# Mutating a minibinder against a Pseudomonas fimbrial subunit

The binder covered a surface of strands and loops on the CS1 type fimbrial major subunit from Pseudomonas, where exposed hydrophobic side chains lay among amides and positive charges.

Target sequence: MKYRFFALPLALMLASGGASAVQPIEGNFTVSGTVPTESFSVIDPANWMSQTQTLNWNVIGTGFTPLQQKLLLKSTVGAITAYMLEPAQISSGDNVIPMQVAVNMVALTESPRIVLRADLAPPGLLVQFNASVLNPSTIERTPGDYAGTLSMMFETAPPL

Starting binder, 86 residues: SRAAAAADREAVLRAGEELSDAFQRFHAELYRELARGRFSDEEIRRIKRRKFRRFEREFRRIERRYGVEEFFRHNLEGAREEVLQN

Modelled complex:
């Protein structure tokens, strides 16, 4: 189990929620390069999620350079939604820097947002994943080594 | 300050939704056109370039409308690489 792709400060988790009339389909990101489920997958083709990602301080740009990576999203069930399991942030001691995580240019919140429409989900699409410091011009600039874990969830469900 | 930061954040959120929709519509349209017939490699490249230019114009229009040009530059560059170089 420690050979899954969740050994990063970024975590991918899929949850099956208790749906009323339709059982939510558990999308397992089984992971570690194993074959995903036939109906739903979130794949890291470059295997970046199993590695700690480093954000570099951009001296000229007054902030961290955004993390840019790719995800392959596919579902034969319906649209794919994503959300943060907890607020995206990094910290150094008591100093916290909020972050924005975006999938397919859709910024994630703690509420599910569609990141791949139902008509493109069956063939699948390679989309961009980004993590960046939010509002760098307004962030208190306390020196230190900042780190954190970004935890998110991907779900798919039949159209209503 | 905080009011300005909140406005910037909201603009980025709304712009990202519209840009994502534009990108997905571009892919749906490209897929549909390529499925209509049999095209040589050169014809496919020409179709991709034409549709990508239209998408790029829409992308930049959305960026200007929300005042967020810097936030999504890498997304457009990544899309160009993926679509036009593969």
């Amino acid at each position: 189990m420690k050979y899954r792709f969740f050994a990063l400060p970024l975590a991918l988790m899929l949850a099956s929620g208790g749906a009323s009339a339709v059982q939510p389909i558990e999308g397992n990101f089984t992971v570690s390069g194993t074959v995903p489920t036939e109906s739903f997958s979130v794949i890291d083709p470059a295997n970046w999620m199993s590695q700690t990602q480093t954000l570099n301080w951009n001296v000229i740009g007054t902030g961290f350079t955004p993390l840019q990576q790719k995800l392959l999203l596919k579902s034969t069930v319906g649209a794919i939604t994503a959300y943060m399991l907890e607020p995206a942030q990094i910290s150094s001691g008591d100093n916290v820097i909020p972050m924005q995580v975006a999938v397919n240019m859709v910024a994630l919140t703690e509420s599910p947002r569609i990141v791949l429409r139902a008509d493109l989900a069956p063939p699948g699409l390679l989309v961009q994943f980004n993590a960046s410091v939010l509002n760098p011009s307004t962030i208190e600039r306390t020196p230190g080594d900042y780190a954190g874990t970004l935890s998110m969830m991907f779900e798919t469900a039949p159209p209503l | 300050s905080r009011a300005a930061a909140a406005a910037d954040r909201e603009a980025v959120l709304r712009a990202g939704e519209e840009l994502s929709d534009a990108f997905q519509r571009f892919h749906a349209e490209l897929y549909r056109e390529l499925a209509r017939g049999r095209f040589s490699d050169e014809e496919i490249r020409r179709i991709k370039r034409r549709k990508f230019r239209r998408f790029e114009r829409e992308f930049r229009r959305i960026e200007r409308r929300y005042g967020v040009e810097e936030f999504f530059r890498h997304n457009l560059e990544g899309a160009r690489e993926e679509v036009l170089q593969n």

In the starting design, binder helix 1 ran from target Leu134 past Met105 to Arg117 and Leu120. Helix 2 reached Met105, and helix 3 met the strands carrying Lys70 and Gln128. Every structure and binding verdict here came from computation rather than experiment. Mutated residues always belong to the binder, and the residues they touch belong to the target.

## The middle of helix 1

The first mutant combined Gly16 to Val with Ser20 to His. Gly16 had grazed Met105 and Val106, while Ser20 had hydrogen-bonded to Asn104, including its backbone. As a result of these mutations, predicted affinity fell sharply. The binder shifted pose, with Val16 against Leu125 and His20 bonding to Asn104 and touching Met105, Val127 and Gln128. This close approach probably lacked room for one or both larger side chains.

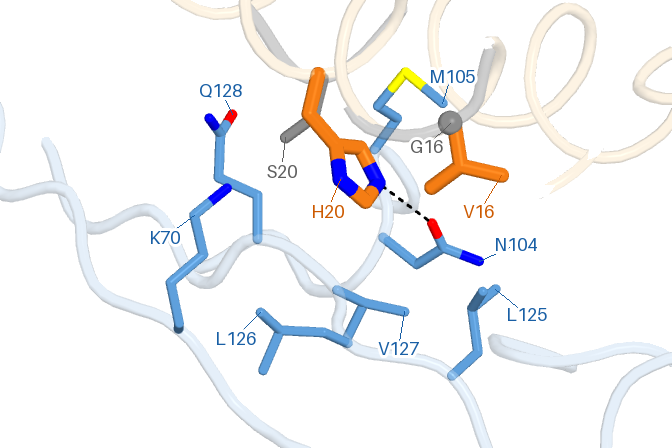
Gly16 to Val and Ser20 to His, superposed near target Asn104, Met105 and Leu125, with old side chains gray, new ones orange and target residues blue. Throughout, dashed lines are the polar contacts of just the one model drawn; the text counts only contacts that most of the models share.

Leu19 to Asp and Asp21 to Glu altered a light contact with Met105 and a salt bridge to Arg117, respectively. The pair was predicted to be highly unfavorable for binding, and the binder could not be placed reliably. A carboxylate beside hydrophobic methionine was a plausible cause, though neither mutation was tried alone.

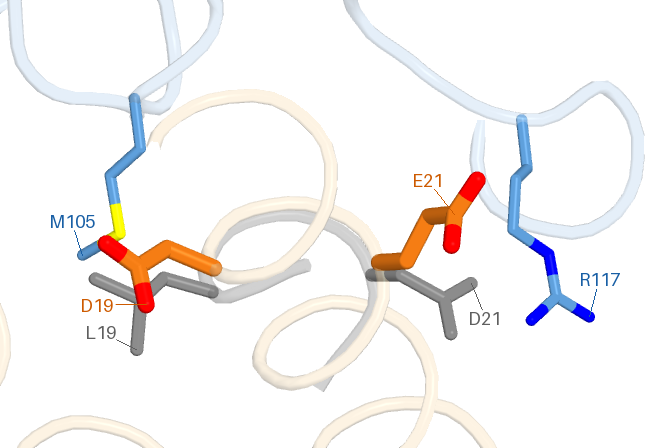
Leu19 to Asp and Asp21 to Glu, with target Met105 and Arg117.

## Helix 3 and the far end of helix 1

Glu82 to Leu removed a salt bridge between helix 3 and target Lys70. One would have expected this mutant to bind about as tightly as the best design so far, still the starting one. Leu82 lay against Lys70, Leu126 and Val127, so hydrophobic contact apparently compensated for the charge pair. Glu82 stayed.

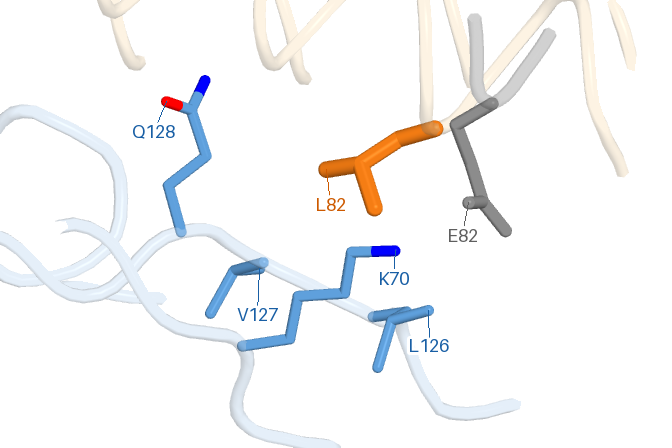
Glu82 to Leu, with target Lys70, Leu126 and Val127.

Glu82 to Val replaced the same salt bridge with a shorter, branched side chain. The outcome was a large predicted loss of binding. Val82 touched Lys70 and Leu126 but missed Val127, and binder Asn75 lost a hydrogen bond to Gln128. Valine's shorter reach and poorer fit to helices may explain the difference from leucine.

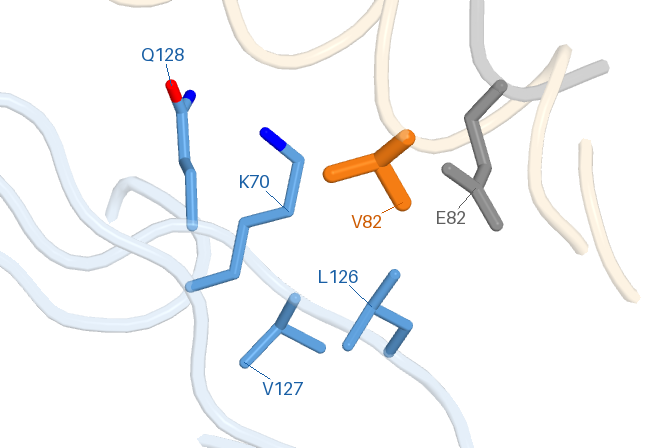
Glu82 to Val, with target Lys70, Leu126 and Val127.

Early in helix 1, Arg9 to Pro changed a residue resting on Leu134. Predicted binding was on par with the best design so far, and the mutation was not kept. Pro9 only brushed Leu134 and Asn135, and binder Ala5 left Asn135, suggesting that this end contributed little as it stood.

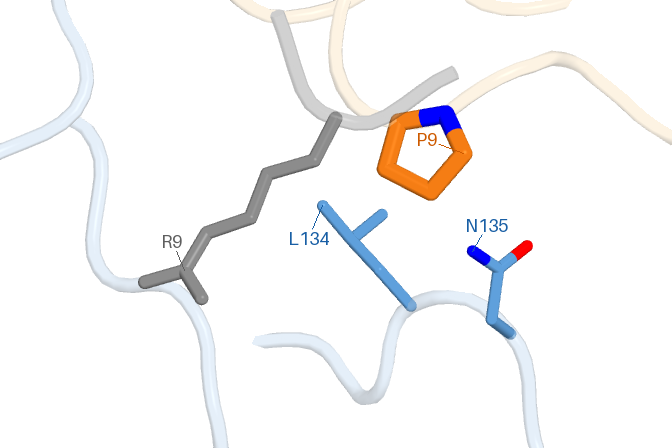
Arg9 to Pro, with target Leu134 and Asn135.

Asn75 to Leu altered a helix 3 residue that touched Met105 and hydrogen-bonded to Gln128 and Asn130. Modelled affinity dropped steeply. Leu75 touched Met105 and Asn130 and kept the backbone bond to Gln128, but could make no side-chain hydrogen bonds. Asparagine's particular fit among the target's amides probably mattered.

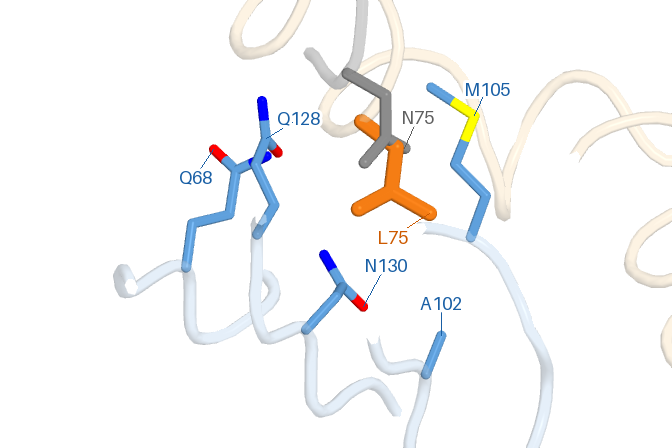
Asn75 to Leu, with target Met105, Gln128 and Asn130.

Glu82 to Phe put an aromatic ring in place of the Lys70 partner. This was computed to be unfavorable for binding. The pose changed, taking Phe82 to Gln100, Val101, Ala102 and Ala107, with a backbone hydrogen bond to Gln100. Since leucine had been tolerated, shape seemed a likelier problem than lost charge.

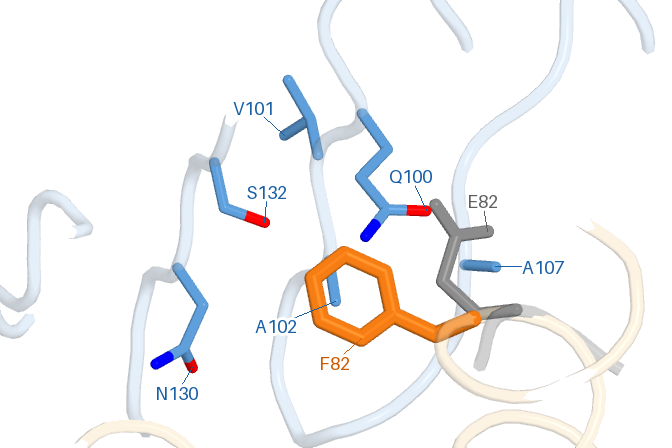
Glu82 to Phe, superposed near target Gln100, Val101, Ala102 and Ala107.

## Helix 1 along the target's loops

Phe23 to Tyr added a hydroxyl to a ring lying against Met105. One would have expected this mutant to bind more tightly, and it became the best design so far. Tyr23 kept the methionine contact, a pairing that suits aromatic rings, but no new contact explained the gain.

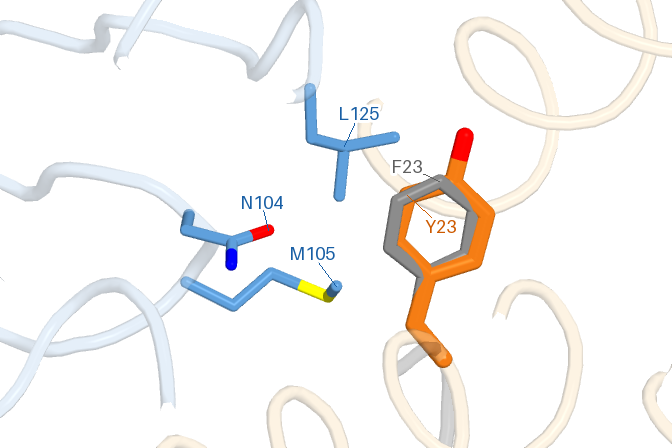
Phe23 to Tyr, with target Asn104, Met105 and Leu125.

Ala5 to Leu and Asp8 to Tyr changed two residues that had no consistent target contact in that design. The outcome was a predicted gain in binding, and both were carried forward with Tyr23. Both new side chains covered Leu134, and Tyr8 also reached Asn135. Binder Arg9 gained a hydrogen bond to Gln100, although binder Asp21 lost its salt bridge. Burying the exposed target leucine probably helped.

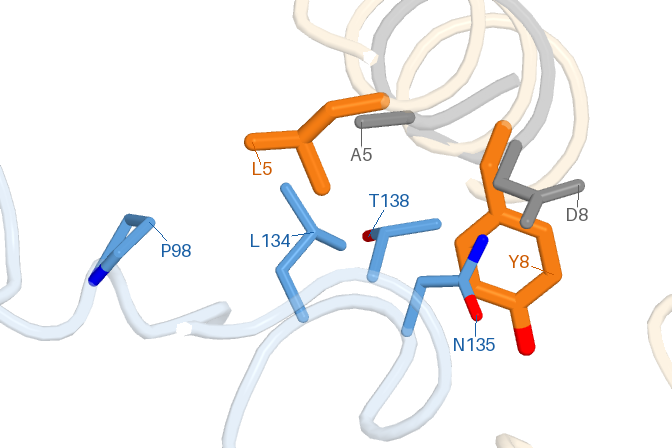
Ala5 to Leu and Asp8 to Tyr, superposed near target Leu134 and Asn135.

Glu17 to Gln neutralized the salt-bridge partner of Arg113, while Glu81 to Asn changed a helix 3 residue with no steady partner. Predicted binding matched the best design so far, and neither was adopted. Gln17 hydrogen-bonded to Arg113 and Asn81 remained free, so a neutral polar contact with the arginine seemed sufficient.

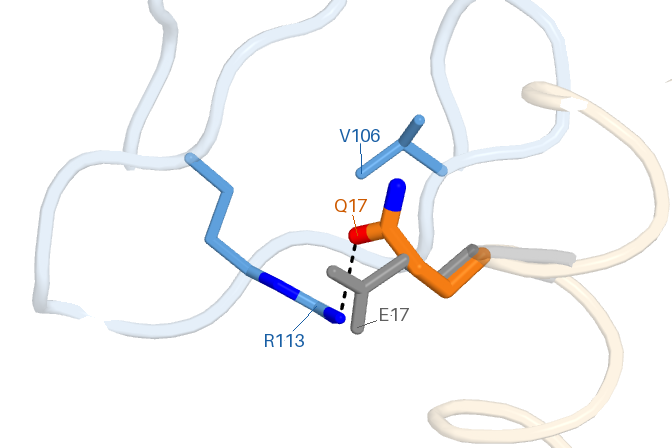
Glu17 to Gln, with target Val106 and Arg113.

Ser20 to Asp came with Ala28 to Pro. Ser20 had bonded to the Asn104 backbone and touched Met105, while Ala28 had skimmed Arg117, Asp119 and Leu120. Predicted affinity decreased greatly, and no trustworthy pose emerged. Either could have been responsible: aspartate crowded a charge into a close contact, and proline tends to break helices.

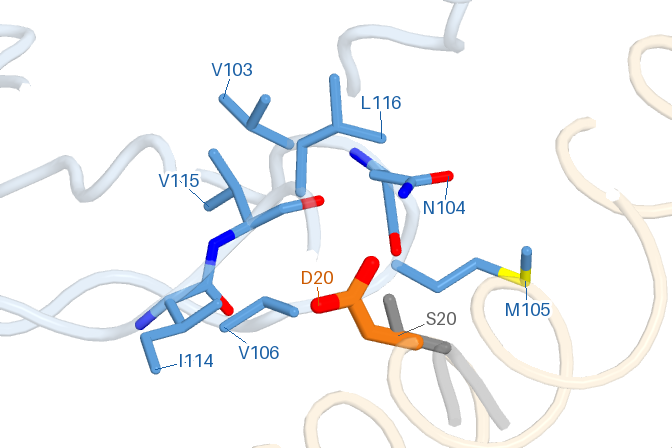
Ser20 to Asp, laid onto the earlier pose, with target Asn104, Met105 and Val106.

Arg32 to Gly removed a helix 1 side chain with no lasting target contact. It was predicted to be strongly unfavorable for binding. Gly32 also had no partner, but binder His27 left Leu120 and some helix 3 contacts disappeared. Flexible glycine may have loosened the helix that positioned other residues.

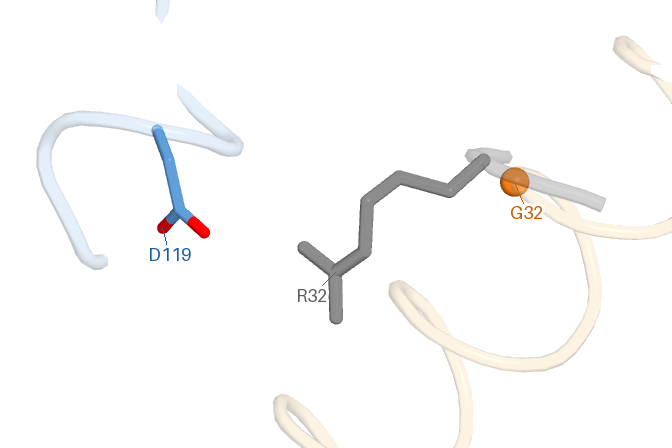
Arg32 to Gly, with target Asp119.

## Both helices across the strands and loops

In helix 3, Ala79 to Arg enlarged a residue that just reached Gln128. One would have expected this mutant to bind far more weakly. Arg79 hydrogen-bonded to the Leu126 backbone, but helix 1 lost contacts with Asn135, Thr109 and Val115. Accommodating the long side chain may have unsettled the rest of the interface.

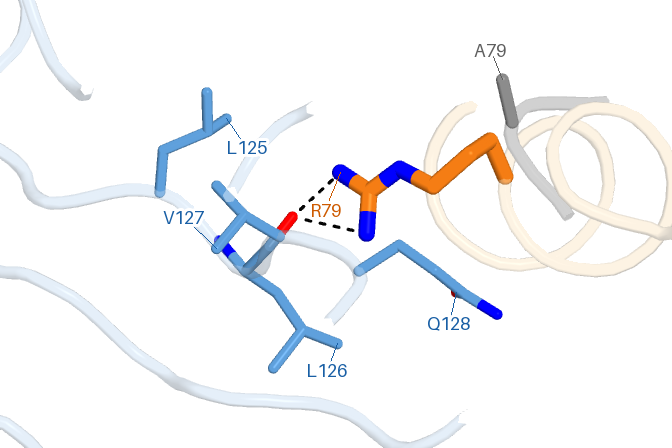
Ala79 to Arg, with target Leu126 and Gln128.

Leu5 to Ala reversed an earlier mutation at a residue touching Leu134. The outcome was no real change in predicted binding, and Leu5 was retained. Ala5 made no steady contact, which pointed to Tyr8 as the main source of that pair's gain.

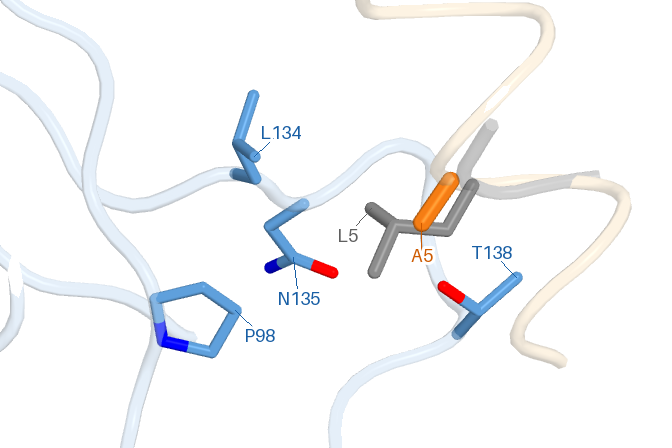
Leu5 to Ala, with target Leu134 and Asn135.

Leu13 to Tyr was paired with Gly78 to Leu. Leu13 had touched Ala107 and Thr109 and made a backbone hydrogen bond with Arg113, while Gly78 had grazed Gln128. Predicted binding was much worse than that of the best design so far. Tyr13 lay against Thr109 and Arg113 but lost Ala107 and the hydrogen bond, and Leu78 met Gln68 and Gln128. Added bulk at either site may have disturbed the fit.

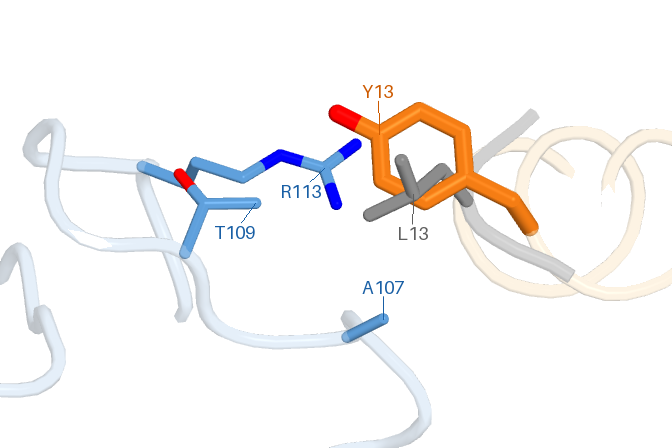
Leu13 to Tyr, with target Ala107, Thr109 and Arg113.

Phe71 to Asp replaced a helix 3 ring lying over Gln100 and Ala102. As a result, computed affinity decreased. Asp71 found no stable partner, and binder Leu5 and Tyr8 both left Leu134. The ring probably covered this patch in a way that a short, charged side chain could not.

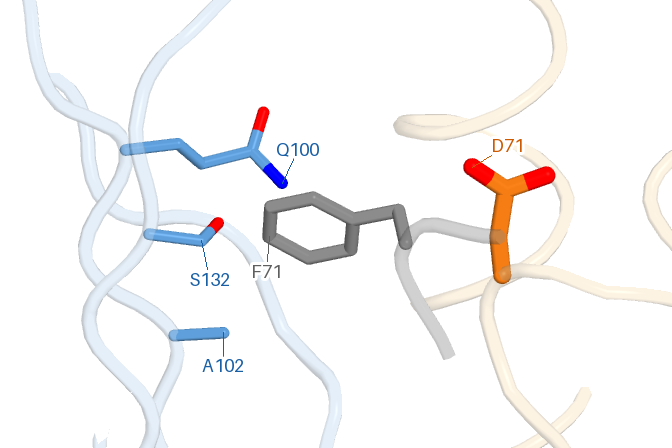
Phe71 to Asp, with target Gln100, Ala102 and Ser132.

Asn75 to Gln lengthened the amide that touched Met105 and bonded to Asn130 and, through a backbone bond, Gln128. This was predicted to be very unfavorable for binding. Gln75 touched Met105 and Asn130 but lost both hydrogen bonds. Taken with the leucine mutant, this suggested that the site needed both asparagine's polarity and its length.

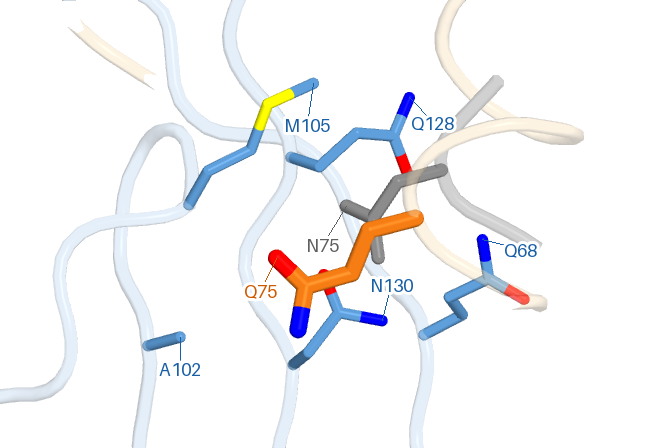
Asn75 to Gln, with target Met105, Gln128 and Asn130.

Gln24 to Ile was combined with Asn75 to Ala. Gln24 had bonded to the backbone of Val115 and Arg117 and touched Leu116 and Leu120, while Asn75 had held Gln128 and Asn130. One would have expected much weaker binding, and the modelled placement was unreliable. Both helices had lost a hydrogen-bonding side chain, so the effects could not be separated.

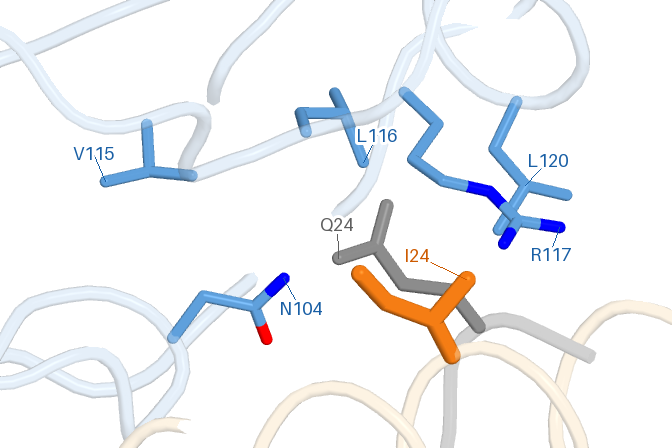
Gln24 to Ile, with target Val115, Leu116, Arg117 and Leu120.

## What this target wants from a binder

The best design overall carried Ala5 to Leu, Asp8 to Tyr and Phe23 to Tyr. It was predicted to bind far better than the start, with a confidently modelled interface.

Final binder: SRAALAAYREAVLRAGEELSDAYQRFHAELYRELARGRFSDEEIRRIKRRKFRRFEREFRRIERRYGVEEFFRHNLEGAREEVLQN

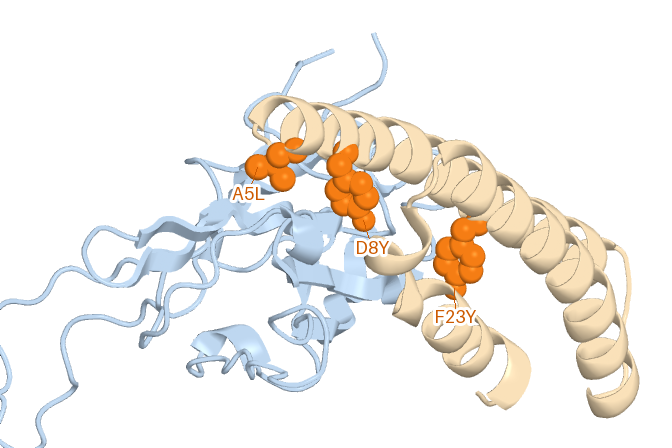
The final complex, with the target pale blue, the binder pale orange and side chains that differ from the start as orange spheres.

The predictions favored surrounding target Met105 with hydrophobic and aromatic side chains, here binder Leu19, Tyr23, Phe59 and Phe72. They also favored binder Tyr8 over target Leu134 and Asn135, and binder Phe71 over target Gln100 and Ala102.

Among the binder's polar residues, Asn75 had the clearest predicted role, bonding to target Gln128 and Asn130. Ser20 and Gln24 bonded to the target's backbone and looked worth keeping, though they were only changed in pairs. Binder position 17 accepted glutamate or glutamine, position 82 accepted glutamate or leucine but fared worse with valine or phenylalanine, and position 5 was forgiving.

The predictions disfavored glycine at binder position 32, aspartate at 71 and arginine at 79. Less certainly, paired mutations warned against added bulk at 13, 16, 20 and 78, acids near target Met105, and proline at 28.